# Substitutions at the interface of a minibinder and a Bacillota DNA-binding protein

The starting design was a three-helix minibinder of 63 residues, modelled against a DNA-binding protein from Bacillota.

Target sequence: MDIGKAVRTQRIMKNLSVRDLASITGLSPGAISKIENGKTIPNVLTMKNIATAMDVSVSYFFIDSEEEHIQVFRKKDRRALIRNIGEEGVVHEEMLTRGKDLRMQPDIITFSPGSNSGPPLNHKGEEFIYVLSGKLKCILEDIGDYELEEGDSIYYPSSMLHRWENVLQDEETRMIVVASPASF

Starting design: MKKYITVEELTAAMKRKIRELEEQGEPPSEESIRELYEETAEELQGALTFREFFNVFMVLYQQ

Folding the sequences together gives this model.
Amino acid sequence: MDIGKAVRTQRIMKNLSVRDLASITGLSPGAISKIENGKTIPNVLTMKNIATAMDVSVSYFFIDSEEEHIQVFRKKDRRALIRNIGEEGVVHEEMLTRGKDLRMQPDIITFSPGSNSGPPLNHKGEEFIYVLSGKLKCILEDIGDYELEEGDSIYYPSSMLHRWENVLQDEETRMIVVASPASF
Amino acid sequence: MKKYITVEELTAAMKRKIRELEEQGEPPSEESIRELYEETAEELQGALTFREFFNVFMVLYQQ
Repeated sequence: MDIGKAVRTQRIMKNLSVRDLASITGLSPGAISKIENGKTIPNVLTMKNIATAMDVSVSYFFIDSEEEHIQVFRKKDRRALIRNIGEEGVVHEEMLTRGKDLRMQPDIITFSPGSNSGPPLNHKGEEFIYVLSGKLKCILEDIGDYELEEGDSIYYPSSMLHRWENVLQDEETRMIVVASPASF
Repeated sequence: MKKYITVEELTAAMKRKIRELEEQGEPPSEESIRELYEETAEELQGALTFREFFNVFMVLYQQ
């Protein structure tokens, strides 16, 4: 990614002048211009302040690949992430998209037998879950427990504290989770 | 305190970790990313939360 080009593109999309962005970030217009033209590489704090000023994730400016409008992800090309859930086991996530500014983040999550997602968490947005196989317990703290079998789905605002359990002690549970906005 | 890590320096550190994991045949784990965050904490000086750092790492990993 050309960091300068990304800053300029986002600024224009947000209808901000160079002076507007400078005012919001506390940088001089010349400093903004130098960053946009590739004359300087910002430090991480400066980059974070610029991202905050434009209401985008700082991660937007770290993407080094061309943006693709259409993504075909073959099963063999999936990237995986291991979620550390402490003593309660390991959760395997497979990412089905890549890149910046996607409104959705679909992942396949596999719970080994008897495992779970660890302590409850929450974040901005909403989540949709579809169970591919096995049996999942979705726990929405102070709301309820919802058991889901193959073909079942649940939707909830991600601001609710949530965690997941594979209730099967001898089989995996696999599901698709779609987060919106994209969140890891 | 040192000056803040640059975007370029942080990117390089994360890409080195990604390459290391790939050579070992291992996917990244949240724990390993947290360890890198803790190792980088002095240079970050609070510029990023762990969640923001994690998201940056994952973006680089997906490329």

The binder spanned two surfaces. Its V7, L10, A47, L48 and V56 lay against a largely hydrophobic helical patch around target V44, L45 and F62. Its residues P27 to E30 followed the strand containing target I82, while F54, M58, Y61 and Q62 of helix 3 covered the area around target L81, M95 and F184. All structures and binding effects described here are computed estimates, presumably reasonable but not measured.

## Round 1: E31→P

With E31→P in place, the target was predicted to be engaged about as well as by the starting design. Near the beginning of helix 2, proline exchanged the glutamate's contact with target N84 for one with I85, apparently an even trade. It was not kept.

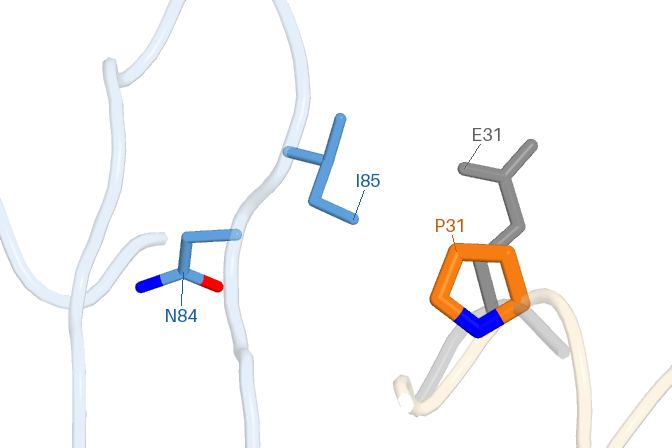
E31→P beside target N84 and I85, with the old side chain gray, the new one orange and target residues blue. Throughout, dashed lines are the polar contacts of just the one model drawn; the text goes by what most predictions agree on, which may be fewer bonds.

## Round 2: E8→D

The E8→D variant seemed, in the model, to bind about as strongly as the parent sequence, the best design so far. Both acids touched target I41 from helix 1, suggesting that length mattered little here. E8 stayed.

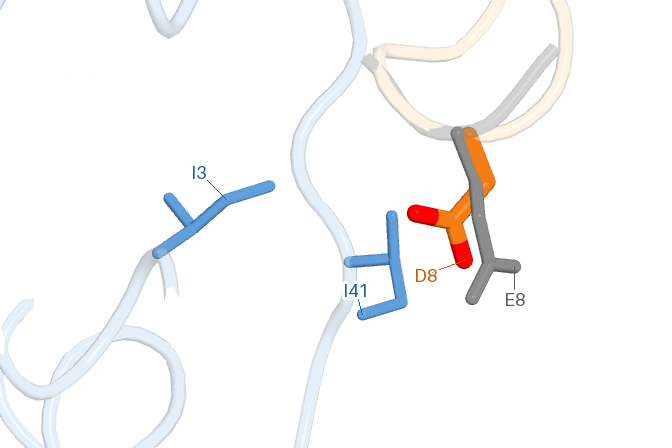
E8→D with target I3 and I41.

## Round 3: Q63→D

What Q63→D did was boost predicted binding. The C-terminal glutamine had hydrogen-bonded to the backbone of target F62, D64 and S65. Aspartate still touched target I63 and bonded to S65, but binder K15 lost its salt bridge to target D64. These contacts did not explain the gain. The variant became the parent sequence.

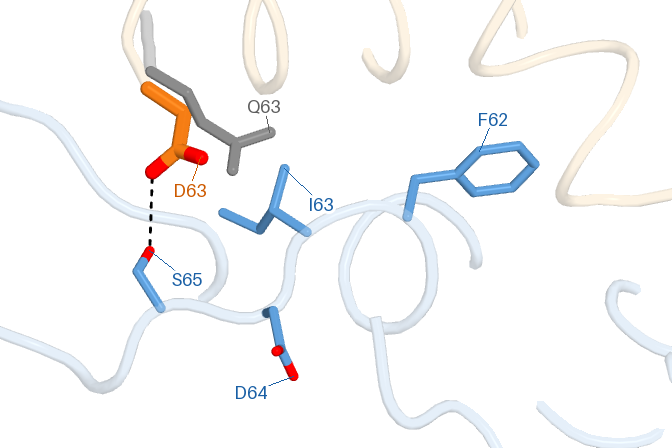
Q63→D with target F62, I63, D64 and S65.

## Round 4: E52→D

For E52→D, computed affinity was similar to that of the parent sequence. The shorter acid in helix 3 preserved the salt bridge to target K48 and also met target V58, without evident benefit. It was not adopted in this round.

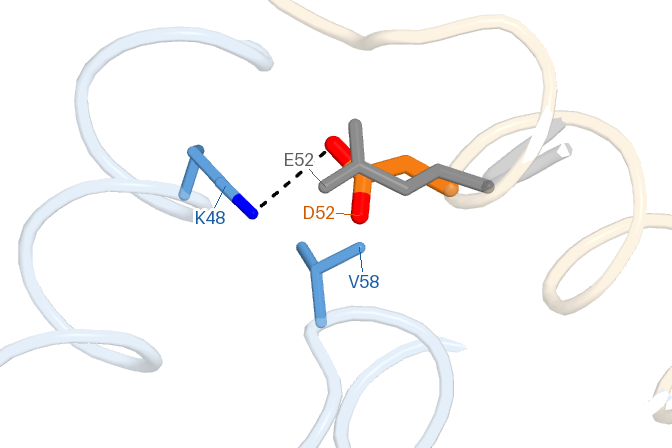
E52→D with target K48 and V58.

## Round 5: E52→D/V56→I/Q62→M

E52→D/V56→I/Q62→M, all in helix 3, was favorable for predicted binding. D52 behaved as before, and the larger I56 reached target V58 as well as S59 and F62. Methionine at position 62 gave up target F184 and a hydrogen bond to the T97 backbone, settling among target F73, R79, M95 and R98.

Since E52→D alone had been neutral, better nonpolar packing at 56 or 62 was a plausible cause, though neither was isolated. All three substitutions entered the parent sequence.

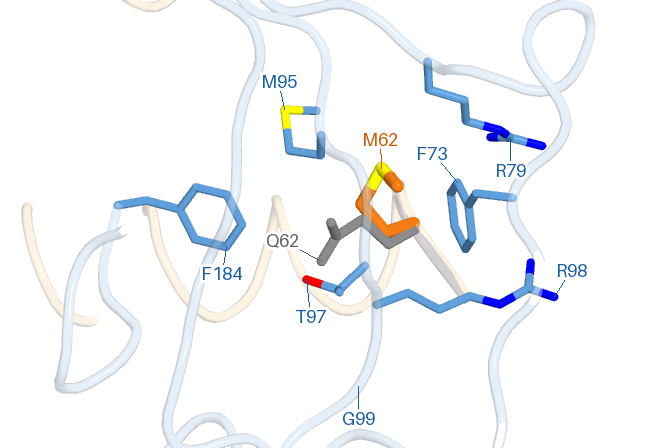
Q62→M with target F73, R79, M95, T97, R98 and F184.

## Round 6: T11→I/D52→E/D63→Q

With T11→I/D52→E/D63→Q in place, modelled engagement was worse than for the parent sequence. In helix 1, T11 had only grazed target F62, whereas isoleucine rested against it and target M1. E52 kept the salt bridge, and Q63 bonded to the backbone of target D64. Rounds 3 and 4 suggested that losing D63 was the cost, without proving it. The set was discarded.

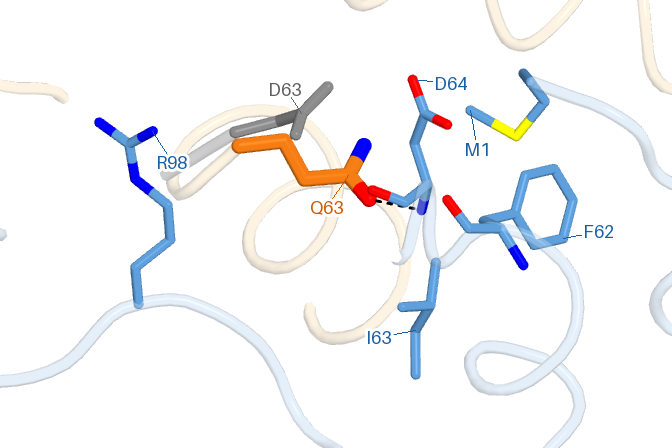
D63→Q with target F62, I63, D64 and R98.

## Round 7: I5→L/E30→D/D63→T

The I5→L/E30→D/D63→T variant appeared in the prediction to bind far less strongly than the parent sequence. L5 preserved its loop's backbone hydrogen bond with target V44. In helix 2, D30 kept the backbone bond with target I82 but lost the salt bridge to R83, probably for lack of reach. T63 slipped away from target I63. Blame could not be apportioned, and none was retained.

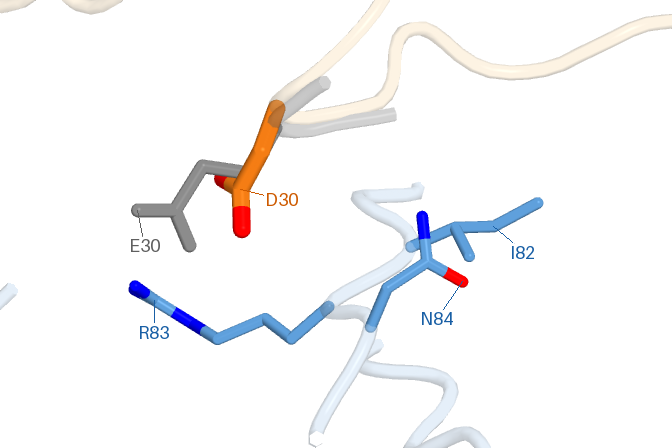
E30→D with target I82, R83 and N84.

## Round 8: A47→L/F54→L/Y61→F

The effect of A47→L/F54→L/Y61→F was to reduce predicted binding sharply. Loop residue 47 still met target V44 and L45. In helix 3, leucine lost the contacts that the F54 ring had made with target L81 and R83, keeping only F184. F61, lacking the tyrosine hydroxyl, lost the hydrogen bond to the backbone of target A80. Any of the three could have contributed, and all were dropped.

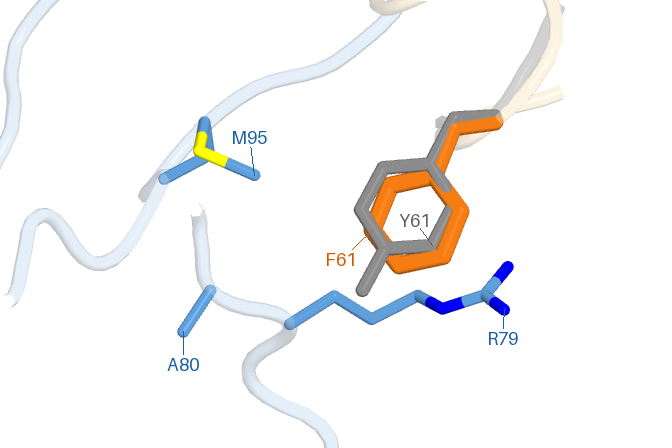
Y61→F with target R79, A80 and M95.

## Round 9: E8→R

For E8→R, expected affinity resembled that of the parent sequence. Arginine touched target I41 just as both acids had, so charge seemed unimportant at this position. E8 again remained.

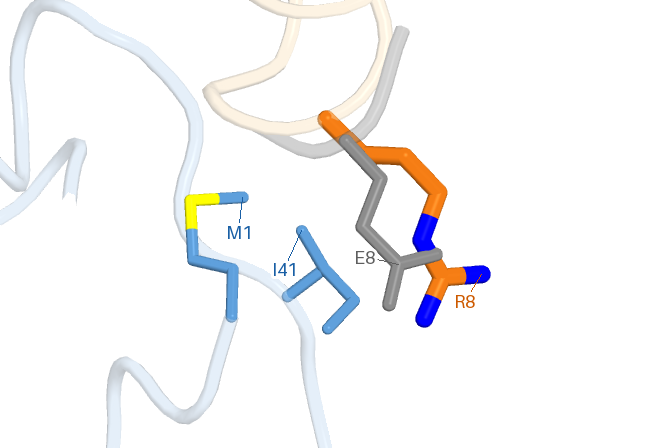
E8→R with target M1 and I41.

## Round 10: P27→G/I56→A/D63→Y

P27→G/I56→A/D63→Y was highly unfavorable for computed binding. Proline had rested on target A80 and I82, which glycine only brushed, and the loop may have become more flexible. A56 no longer reached target V58, while Y63 lay against target I63 and S65 without the former charge. The individual costs were unresolved, and the variant was rejected.

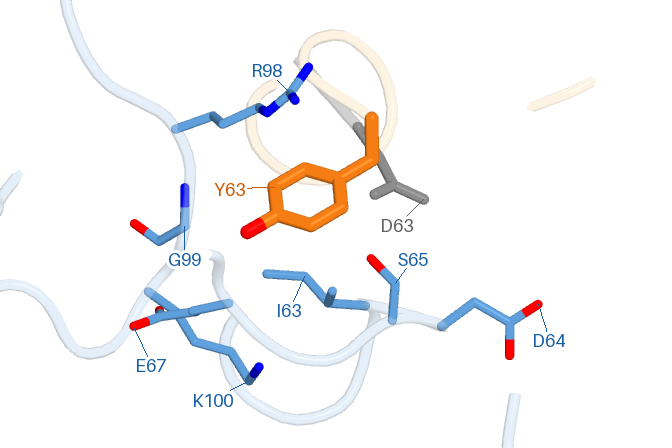
D63→Y with target I63, D64, S65 and R98.

## Round 11: A47→F

With A47→F in place, the target was predicted to be engaged far worse than by the parent sequence. Alanine had fitted against target V44 and L45, but phenylalanine touched only L45. The ring was probably too bulky for this loop position, and A47 was retained.

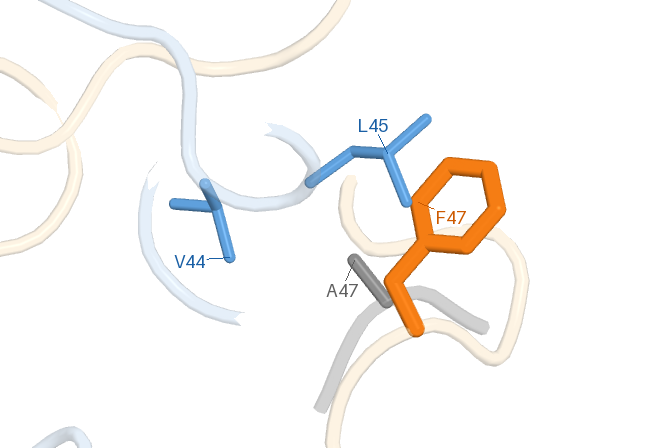
A47→F with target V44 and L45.

## Round 12: S29→P

The S29→P variant seemed, as modelled, to bind about as strongly as the parent sequence. In the loop before helix 2, serine's contact with target I82 gave way to glancing contacts with L81, I82 and N84. A new hydrogen bond from binder R51 to target S183 may have compensated. S29 stayed.

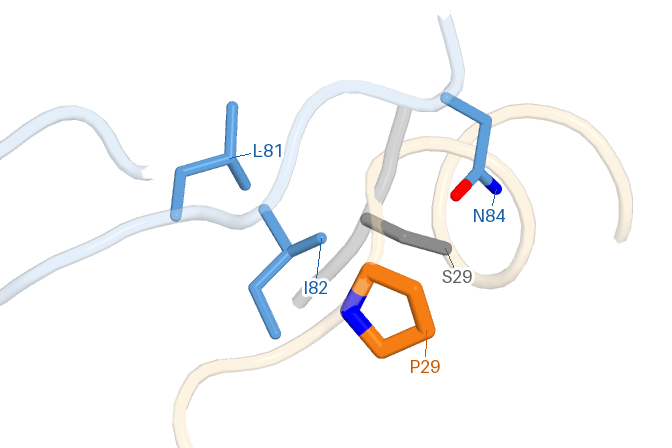
S29→P with target L81, I82 and N84.

## Round 13: D63→L

What D63→L did was weaken predicted binding greatly. Leucine touched target D64 as well as I63, while neighboring binder M62 shifted from target F73 and R79 toward F184. The terminal residue may therefore have influenced how methionine was seated, although aspartate had been favored before M62 was present. D63 was kept.

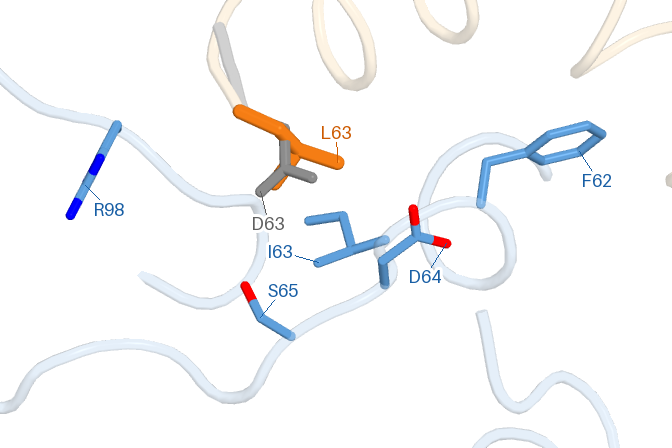
D63→L with target I63, D64, S65 and R98.

## Round 14: L10→R

For L10→R, computed affinity was far lower than for the parent sequence. Arginine still met target V44 and F62 from helix 1, but binder L48 lost contact with target V44 and K48. Placing a charge in this hydrophobic patch probably outweighed the restored salt bridge between binder K15 and target D64. The substitution was dropped.

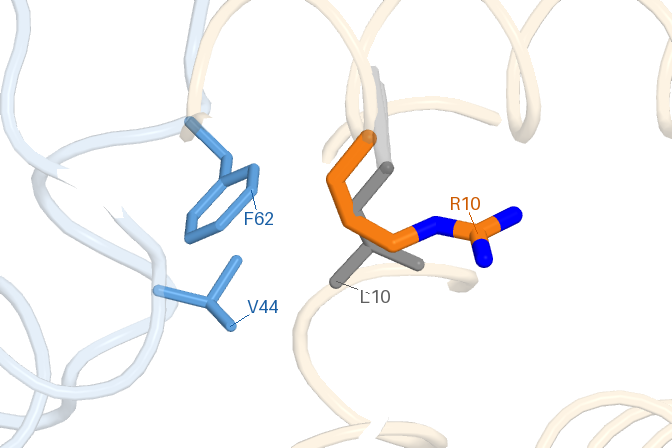
L10→R with target V44 and F62.

## Round 15: D52→N/Y61→H/M62→L

D52→N/Y61→H/M62→L was strongly unfavorable for modelled binding. Neutral N52 could not form the salt bridge to target K48. The smaller H61 kept its hydrogen bonds but lost target M95, and branched L62 exchanged target F73 and R98 for F184. Each loss was a possible cause, and the parent sequence stood.

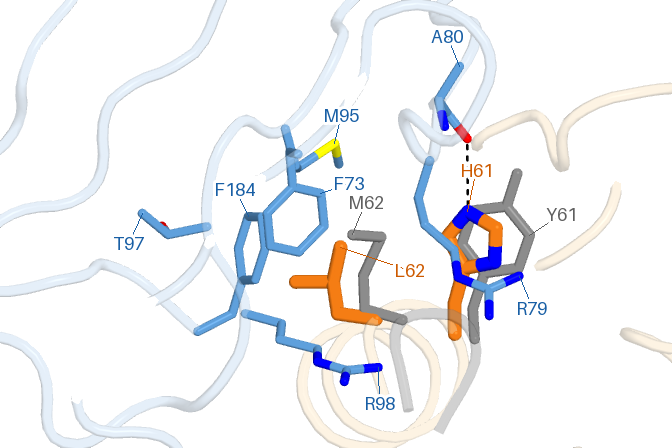
M62→L and Y61→H with target F73, R79, A80, M95, R98 and F184.

## Round 16: T6→I

With T6→I in place, predicted engagement was worse than for the parent sequence. Threonine had only skimmed target I41 to V44, whereas isoleucine pressed against I41, P42 and N43. Elsewhere, binder M58, V59 and M62 lost target M95, S59 and F73, respectively. The local contacts did not explain the decline, though threonine may have capped helix 1. T6 was retained.

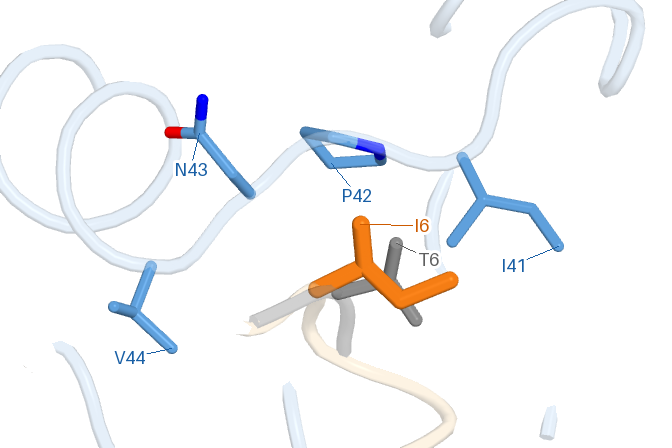
T6→I with target I41, P42, N43 and V44.

## The design carrying E52→D/V56→I/Q62→M/Q63→D

The best design arose in round 5. It had a confidently modelled interface and was predicted to bind far better than the starting design.

Final sequence: MKKYITVEELTAAMKRKIRELEEQGEPPSEESIRELYEETAEELQGALTFRDFFNIFMVLYMD

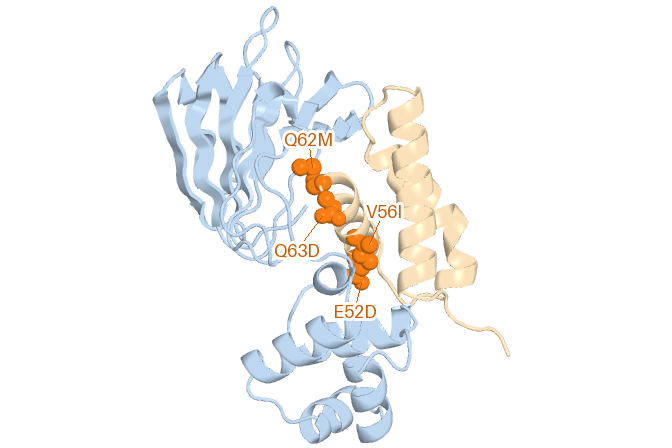
The final complex, with the target pale blue, the binder pale orange and side chains that differ from the start as orange spheres.

On the target's helical patch, the predictions favored nonpolar binder residues: V7, L10, L48, I56 and a small A47, bordered by either acid at 52 for target K48. On the strand surface, they favored P27, a long acid at 30 for target R83, aromatic F54 and Y61, and flexible M62, although this evidence came from combined substitutions. Backbone hydrogen bonds from binder I5, V7, P28 and E30 anchored the two regions. Aspartate was preferred at 63 and threonine at 6, while positions 8, 29 and 31 tolerated the changes tried.

The clearest things to avoid were a positive charge at 10, a bulky ring at 47 and leucine at 63. Shortening the side chains at 30, 54 and 56 also accompanied large predicted losses, though never in isolation.